Q: The target is the protein CbrA, or possibly one domain of it: MQVIALDKKHQHGTEGFSKPCGGLLAPDAQRSFIRDGLTLPVDVIANPQIFSVKTVDVAASLTRNYQRSYININRHAFDLWMKSLIPASVEVYHDSLCRKIWREDDKWHVIFRADGWEQHITARYLVGADGANSMVRRHLYPDHQIRKYVAIQQWFAEKHPVPFYSCIFDNAITDCYSWSISKDGYFIFGGAYPMKDGQTRFTTLKEKMSAFQFQFGKAVKSEKCTVLFPSRWQDFVCGKTTPF

The starting design is a 93-residue minibinder: GRFDATERRLERAMREDGLSEDEIRRALDAFREFERQAARSSSNEFYFHFQSGDFQMLASVDVDDRGLAYFWIYLKFGSRHFLYMLLQDLRND

This is the structural model for those sequences.
């Protein structure tokens, strides 16, 4: 089977992946790699590795530590490693914008723009993996309304004497969750907020977290993007998947 | 013990990564203690932390309802670190 992949994002060194992500790999994702006989390269692994997540319920003023086997990763290195697993026979177009898709004569037709030129390809199968603003999803489900959130994340120099990961709930701020991760000398703090007043909600939560001994300084990096239904965030940061 | 197949794979992987005989011995001693403690646990998930000098091991095992054991084994020797993700079928070794 001949495969063509379109990637909207440009590969840059450390800045190619500015999308907010805490960078903790959940057990279900780990199991998938293990079943496929894969292990993460050591250059994907961040420091520290910790088997505990501090769970904070802000409204109840409760903190509880849960044992979890999350893997702390460098998300940029992880994404590059994942791309390196693509077989050489797969034709990958970077910095590509999909402009139009349609079905005709039992084939999918795709027009995309790469390097200033429009190209037209046909394929028997089309797989939509193009994120929150997906053209494929909108083409297939034009009337479906999907709730959007803004994900905001900041990086700080690590100040806590004992590094930790946390999952934070405050329904007064968001019906999603927030997180913190100690990583390679940094303290990452972020969350998913309703689109309305997202930045204000993020700032308000930061201020509230002083009551739980969170220490911030001047942010050294800020990240922001639109996301849909942050269930992956809950699985990635806070929850174990049920044993099923 | 119960994790003998995983121990053998771990040793082989450590040799392929160029760990010294002393480092391998320390890691395997810690892994055997992890196995002993996991054997006393009734949980399908078990977490282990060992530290001695410049050496640290974090190890976990998670056994699903089919008897597949998923291992996460992290070794740190000073600034050097290694990760091994291994699968063992406890029904068949």
């Amino acid at each position: 089977m001949q495969v063509i992949a379109l990637d909207k994002k440009h590969q840059h060194g450390t800045e190619g992946f500015s999308k907010p992500c805490g960078g903790l790999l959940a057990p279900d994702a780990q199991r998938s790699f293990i079943r496929d006989g894969l292990t993460l390269p050591v250059d994907v692994i961040a420091n520290p590795q910790i088997f505990s997540v501090k769970t904070v319920d802000v409204a109840a003023s409760l903190t509880r530590n849960y044992q979890r086997s999350y893997i702390n990763i460098n998300r940029h290195a992880f994404d590059l490693w994942m791309k390196s697993l693509i077989p050489a026979s797969v034709e990958v177009y970077h910095d590509s914008l999909c402009r139009k898709i349609w079905r005709e004569d039992d084939k999918w037709h795709v027009i995309f723009r790469a390097d200033g030129w429009e190209q037209h390809i046909t394929a028997r199968y089309l797989v939509g993996a193009d994120g929150a603003n997906s053209m494929v999803r909108r083409h297939l489900y034009p009337d479906h309304q999907i709730r959007k959130y803004v994900a905001i994340q900041q990086w700080f120099a690590e100040k806590h004497p004992v590094p930790f990961y946390s999952c934070i709930f405050d329904n007064a701020i968001t019906d999603c969750y927030s997180w913190s991760i100690s990583k390679d000398g940094y303290f990452i703090f972020g969350g998913a907020y309703p689109m309305k007043d997202g930045q204000t909600r993020f700032t308000t939560l930061k201020e509230k977290m002083s009551a739980f001994q969170f220490q911030f300084g001047k942010a050294v990096k800020s990240e922001k993007c639109t996301v849909l239904f942050p269930s992956r965030w809950q699985d990635f940061v806070c929850g174990k998947t049920t044993p099923f | 013990g119960r994790f003998d197949a995983t121990e053998r794979r771990l040793e082989r992987a450590m040799r392929e990564d160029g760990l010294s005989e002393d480092e391998i011995r320390r890691a395997l001693d810690a892994f055997r203690e992890f196995e002993r403690q996991a054997a006393r646990s009734s949980s399908n998930e078990f977490y282990f932390h060992f530290q001695s000098g410049d050496f640290q091991m974090l190890a976990s095992v998670d056994v699903d309802d089919r008897g597949l054991a998923y291992f996460w084994i992290y070794l740190k020797f000073g600034s050097r670190h290694f990760l091994y993700m291994l699968l063992q079928d406890l029904r068949n070794d």

How does it sit?

A: Four binder strands face the target. The binder's Tyr47, Leu58, Ser60 and Trp72 surround target Phe51, while its Tyr70, Met85 and Leu87 cover target Ile34. Binder Leu83 rests against target Leu40 and Ile45. All structures and binding verdicts here are predictions from a modelled interface, not measurements.

Q: Taking the best design so far as the template, what do the binder substitutions Tyr47→Ala and Ser60→Arg do?

A: They are predicted to impair binding. On strand 1, Tyr47 lies against target Phe51, Gln67, Arg68 and Ser69; alanine reaches only Phe51. Arg60, on strand 2, adds a hydrogen bond to target Gln30, which may not make up for the lost packing.

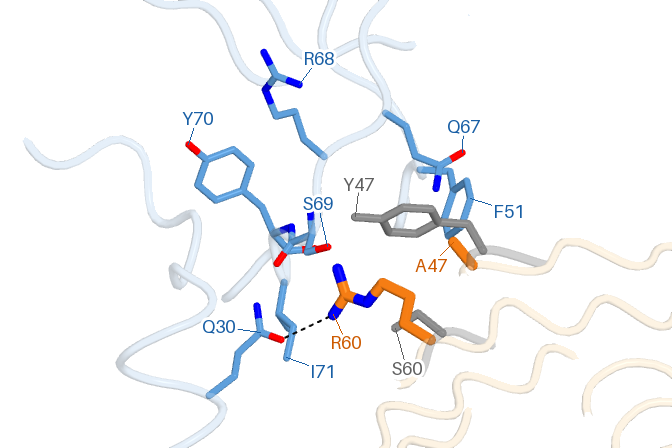
Tyr47→Ala and Ser60→Arg near target Gln30, Phe51 and Ser69, with old side chains gray, new ones orange and target residues blue. Only one of the repeated predictions is pictured each time, with dashes for its possible hydrogen bonds; the text follows the consensus of the predictions, so the two can differ.

Q: What about Lys76→Ser with Tyr84→Glu?

A: Predicted binding is about the same, so the template stays. Both positions are peripheral: Lys76 only grazes target Asn47, and either residue at 84 just brushes target Thr39.

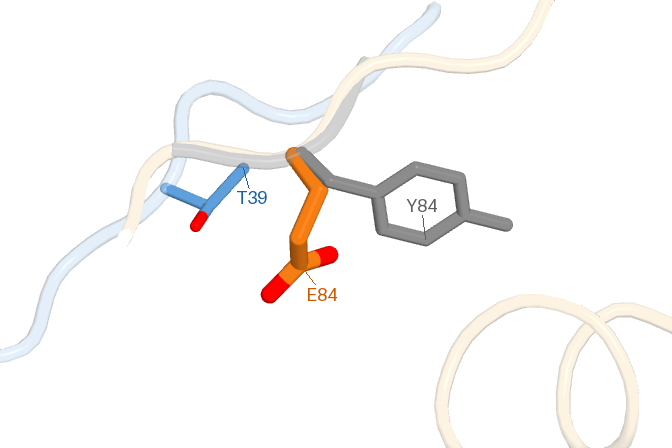
Tyr84→Glu beside target Thr39.

Q: And Tyr70→Asp with Leu83→Thr?

A: This mutant is far less likely to bind, by the model. Tyr70 normally covers target Arg31 and Ile34, and Leu83 meets target Leu40 and Ile45. Smaller, polar side chains plausibly strip away that packing, but the mutant cannot be placed reliably, so its contacts are unknown.

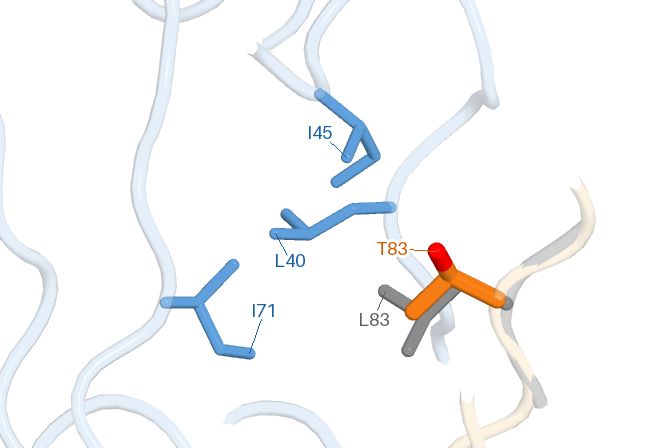
Leu83→Thr, overlaid on the template's pose, near target Leu40, Ile45 and Ile71.

Q: How do Tyr70→Met and Tyr84→Met fare?

A: Predicted binding is weaker. Met70 still meets target Arg31 and Ile34 and adds Gln30, while Met84 gives up a faint touch on target Thr39. Binder Leu83 also slips off target Leu40, but the contacts offer no clear cause.

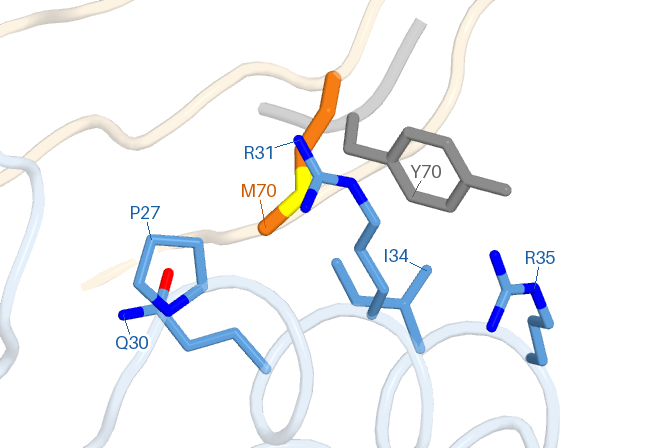
Tyr70→Met among target Gln30, Arg31, Ile34 and Arg35.

Q: What does Asp62→Tyr do alone?

A: It is predicted to improve binding, and this mutant becomes the template. On strand 2, a salt bridge to target Arg31 gives way to packing against that arginine. A ring may gain more there than an exposed charge pair, which competes with water. Binder Trp72 also gains a hydrogen bond to target Gln30, and binder Met85 reaches target Leu40.

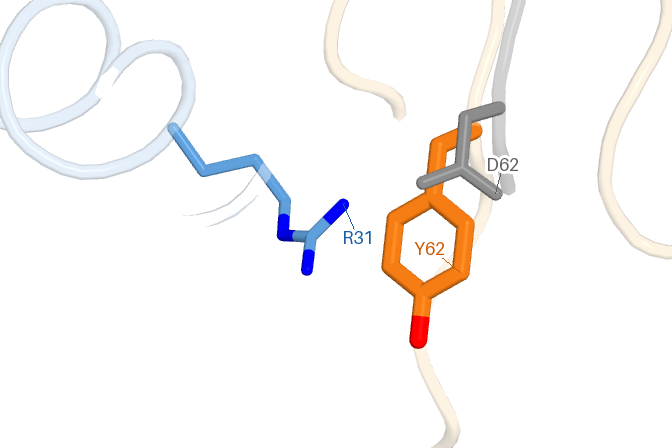
Asp62→Tyr beside target Arg31.

Q: And Phe3→Trp with Met85→Ala?

A: The pair is predicted to diminish binding. Position 3, in a loop, makes no lasting target contact either way. Met85, on strand 4, nestles among target Gln30, Ile34, Thr39, Leu40 and Ile71; alanine keeps only Ile34 and Thr39. Underfilling this largely hydrophobic patch is the likelier cause.

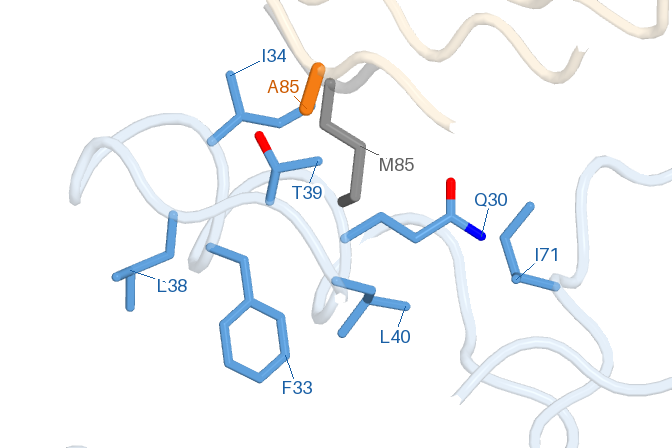
Met85→Ala among target Gln30, Ile34, Thr39, Leu40 and Ile71.

Q: What happens with Leu58→Gly and Tyr62→Leu?

A: Binding becomes less likely, by the model. Leu62 still leans on target Arg31, but glycine loses nearly all of Leu58's packing against target Gln49 and Phe51. Binder Tyr47 and Ser60 lose that phenylalanine too. Glycine may also loosen the strand, though neither substitution is isolated.

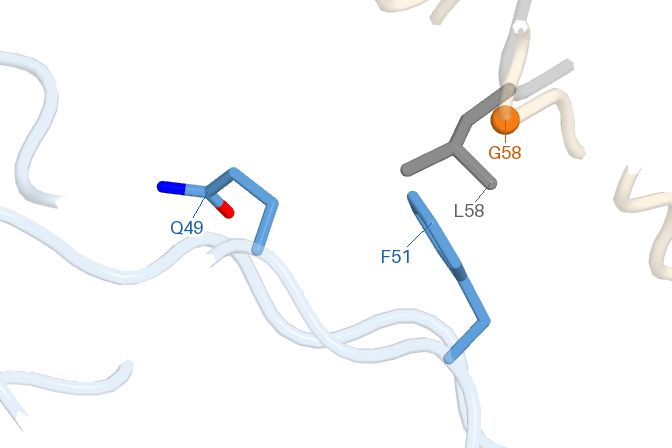
Leu58→Gly near target Gln49 and Phe51.

Q: How about Tyr84→Ser with Leu86→Val?

A: Predicted binding hardly moves, and the template is kept. Before and after, these strand 4 positions only skim target Thr39 and Ile34, respectively, which probably explains their tolerance.

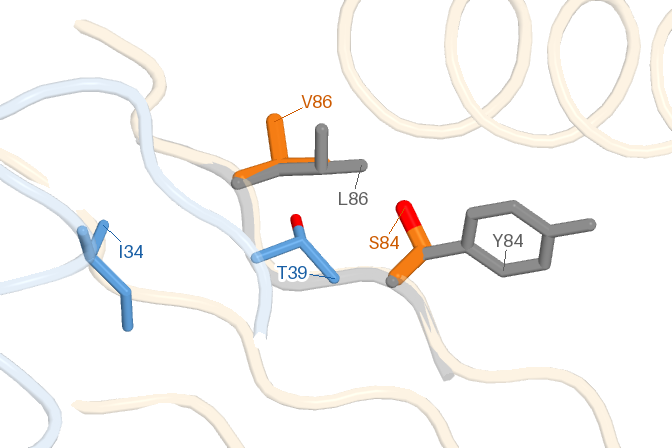
Tyr84→Ser and Leu86→Val near target Ile34 and Thr39.

Q: And Tyr47→His with Leu58→Phe?

A: Together they are predicted to impair binding. His47 keeps target Gln67 and Ser69 but loses Phe51 and Arg68, while Phe58 keeps target Phe51 but loses Gln49. The new rings seem to fit this surface less fully.

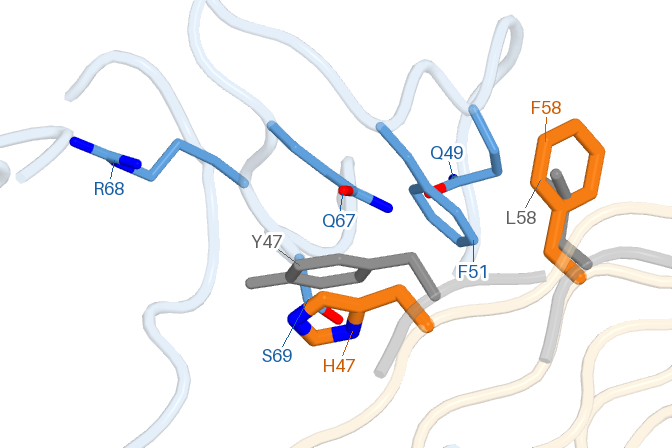
Tyr47→His and Leu58→Phe near target Gln49, Phe51, Gln67, Arg68 and Ser69.

Q: What comes of Tyr62→Asp with His81→Tyr?

A: Predicted binding is weaker. Asp62 restores the salt bridge to target Arg31, and Tyr81 touches target Ile45 as well as Val42, but binder Met85 loses its backbone hydrogen bond to target Thr39. Undoing the earlier gain at 62 is the natural suspect.

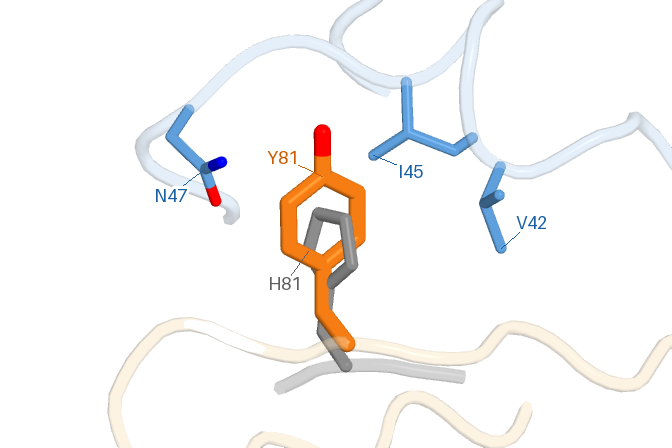
His81→Tyr near target Val42, Ile45 and Asn47.

Q: And Tyr74→Thr with Met85→Tyr?

A: They are predicted to diminish binding sharply. In the template, Tyr74 rests on target Gln49, and Met85 fits between target Ile34, Leu40 and Ile71. A rigid tyrosine may crowd the space that flexible methionine fills, but there is no trustworthy pose to check, and shortening residue 74 could also matter.

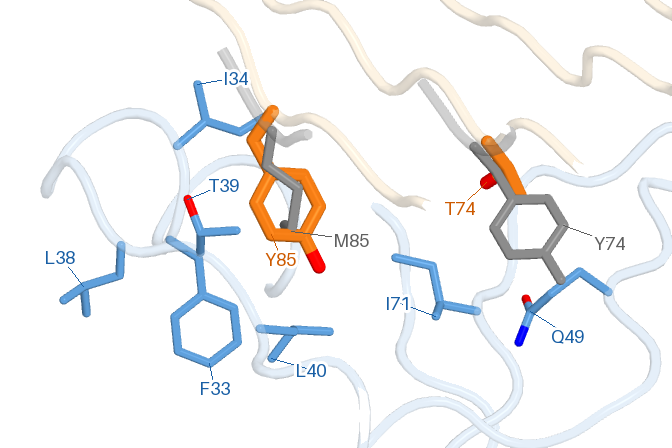
Met85→Tyr and Tyr74→Thr near target Ile34, Thr39, Leu40, Gln49 and Ile71.

Q: What about Tyr70→Asp with Phe71→Ile?

A: Predicted binding is essentially unchanged, so neither is carried forward. On strand 3, Asp70 still contacts target Arg31 and Ile34 and trades a hydrogen bond to target Arg35 for a salt bridge. Position 71 stays marginal. This points toward Leu83→Thr as the cause of the large loss when it accompanies Asp70, although the templates differ.

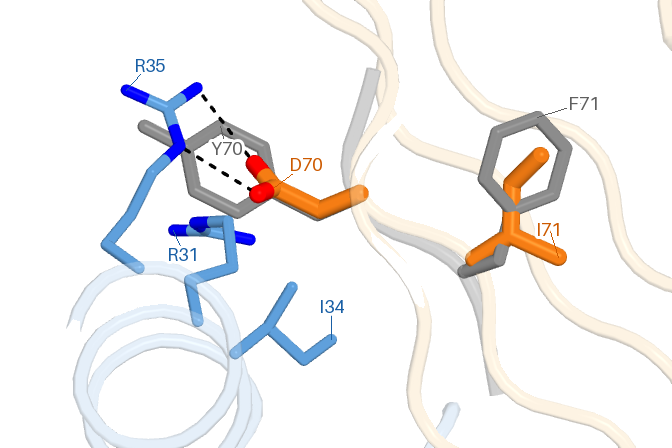
Tyr70→Asp and Phe71→Ile near target Arg31, Ile34 and Arg35.

Q: And Tyr70→Glu with Tyr84→Gln?

A: By the model, this mutant is less likely to bind. Glu70 forms salt bridges with target Arg31 and Arg35 but leaves Ile34, while residue 84 still only brushes target Thr39. Extra charge pairing apparently does not replace the lost packing.

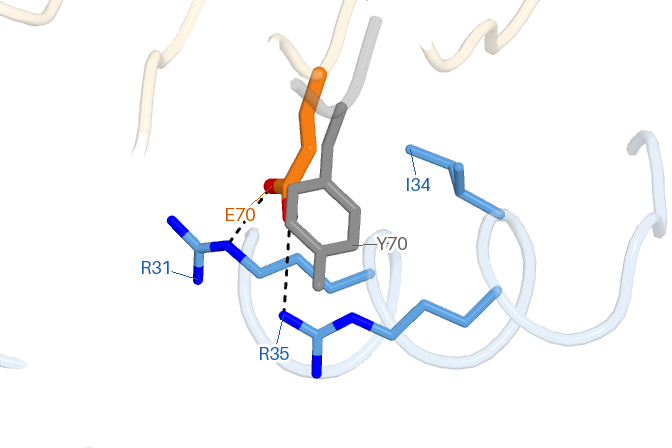
Tyr70→Glu near target Arg31, Ile34 and Arg35.

Q: How do Tyr47→Glu and Phe48→His fare?

A: They are predicted to boost binding, and both enter the template. Glu47 loses target Arg68 but keeps Phe51, Gln67 and Ser69, adding a hydrogen bond to Gln67. Residue 48 only grazes target Phe51 either way. Elsewhere, binder Glu45 pairs with target Arg31, and binder Leu58 and Tyr74 reach target Ile50 and Ile45, so the gain may be spread out.

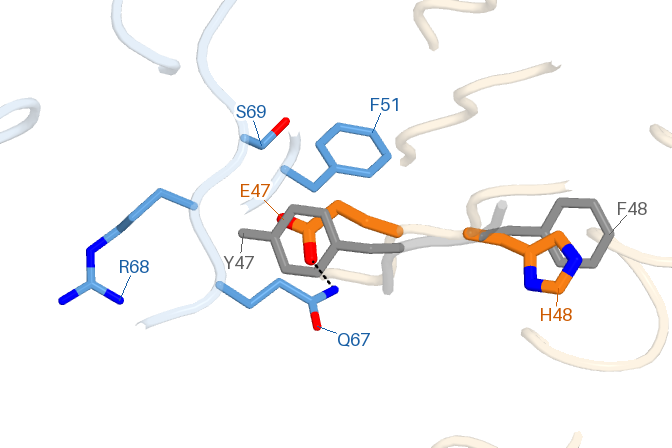
Tyr47→Glu and Phe48→His near target Phe51, Gln67, Arg68 and Ser69.

Q: What about Glu47→Ile with Trp72→Thr?

A: Predicted binding is stronger, making this mutant the template. Ile47 gives up the hydrogen bond but contacts target Phe51, Gln67, Arg68 and Ser69. Thr72 loses target Phe51 and Ser69, yet retains the hydrogen bond to Gln30 and packing on Ile71. Binder His49 now lies against target Phe51 and hydrogen-bonds to its backbone. Removing the bulky tryptophan may let the sheet settle differently, but neither substitution can be credited alone.

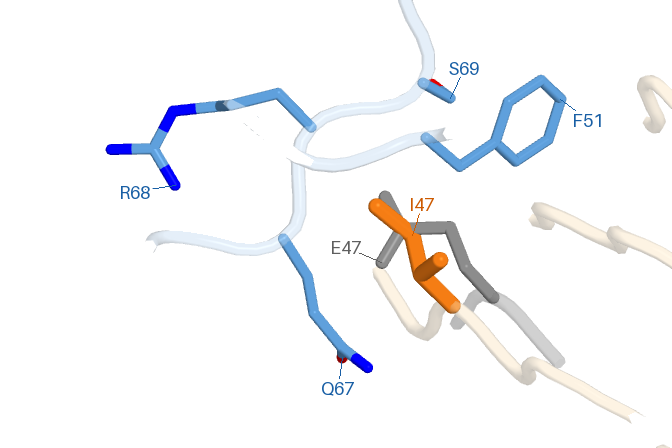
Glu47→Ile near target Phe51, Gln67, Arg68 and Ser69.

Q: And His81→Lys with Leu86→Tyr?

A: Predicted binding stays level, and the template stands. Lys81 keeps target Ile45, adds Val42, and hydrogen-bonds to target Asn47 and the Ile45 backbone, while position 86 remains peripheral. The contacts do not explain why no gain follows.

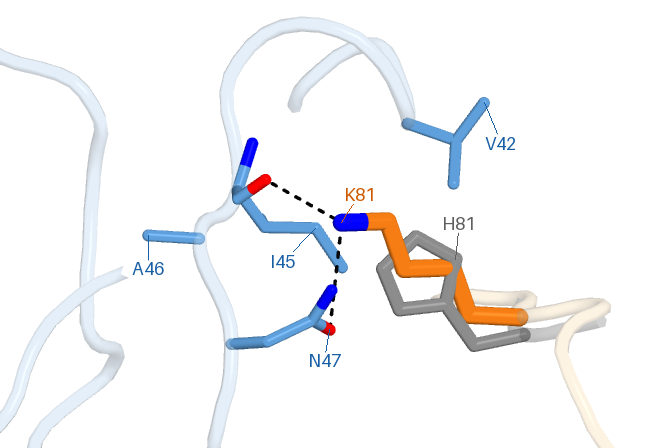
His81→Lys near target Val42, Ile45 and Asn47.

Q: Which design comes out best overall?

A: The one carrying Tyr47→Ile, Phe48→His, Asp62→Tyr and Trp72→Thr relative to the start. Its predicted binding is far stronger, and its interface is modelled with confidence: GRFDATERRLERAMREDGLSEDEIRRALDAFREFERQAARSSSNEFIHHFQSGDFQMLASVYVDDRGLAYFTIYLKFGSRHFLYMLLQDLRND

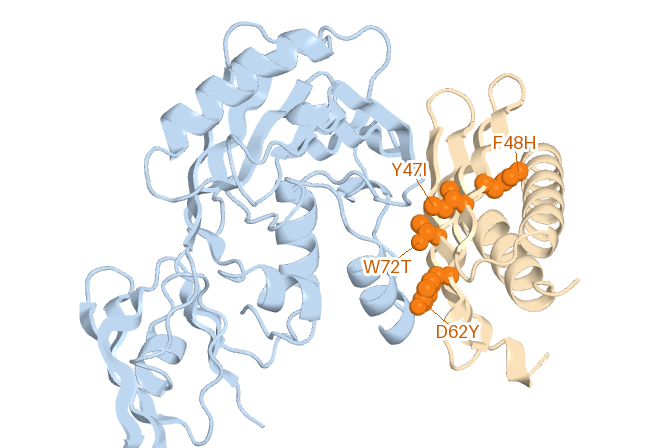
The final complex, with the target pale blue, the binder pale orange and side chains that differ from the start as orange spheres.

Q: So what does this target want from a binder?

A: The predictions favor a sheet that covers two patches. Around target Phe51, they favor binder Leu58, His49 reaching the target backbone, and a residue at 47 that spans target Phe51, Gln67 and Ser69, with isoleucine faring best when paired with a small, polar Thr72. Over target Ile34, Leu40 and Ile45, they favor hydrophobic side chains, notably binder Leu83 and the flexible Met85. Against target Arg31, tyrosine at binder position 62 is preferred to aspartate, while position 70 suits tyrosine and can tolerate aspartate in one setting.

The choices to avoid, all inferred from paired substitutions, are alanine or histidine at binder position 47, glycine or phenylalanine at 58, methionine or glutamate at 70, threonine at 83, and alanine or tyrosine at 85. Positions 84 and 86 appear permissive, and extra salt bridges or hydrogen bonds do not reliably strengthen predicted binding.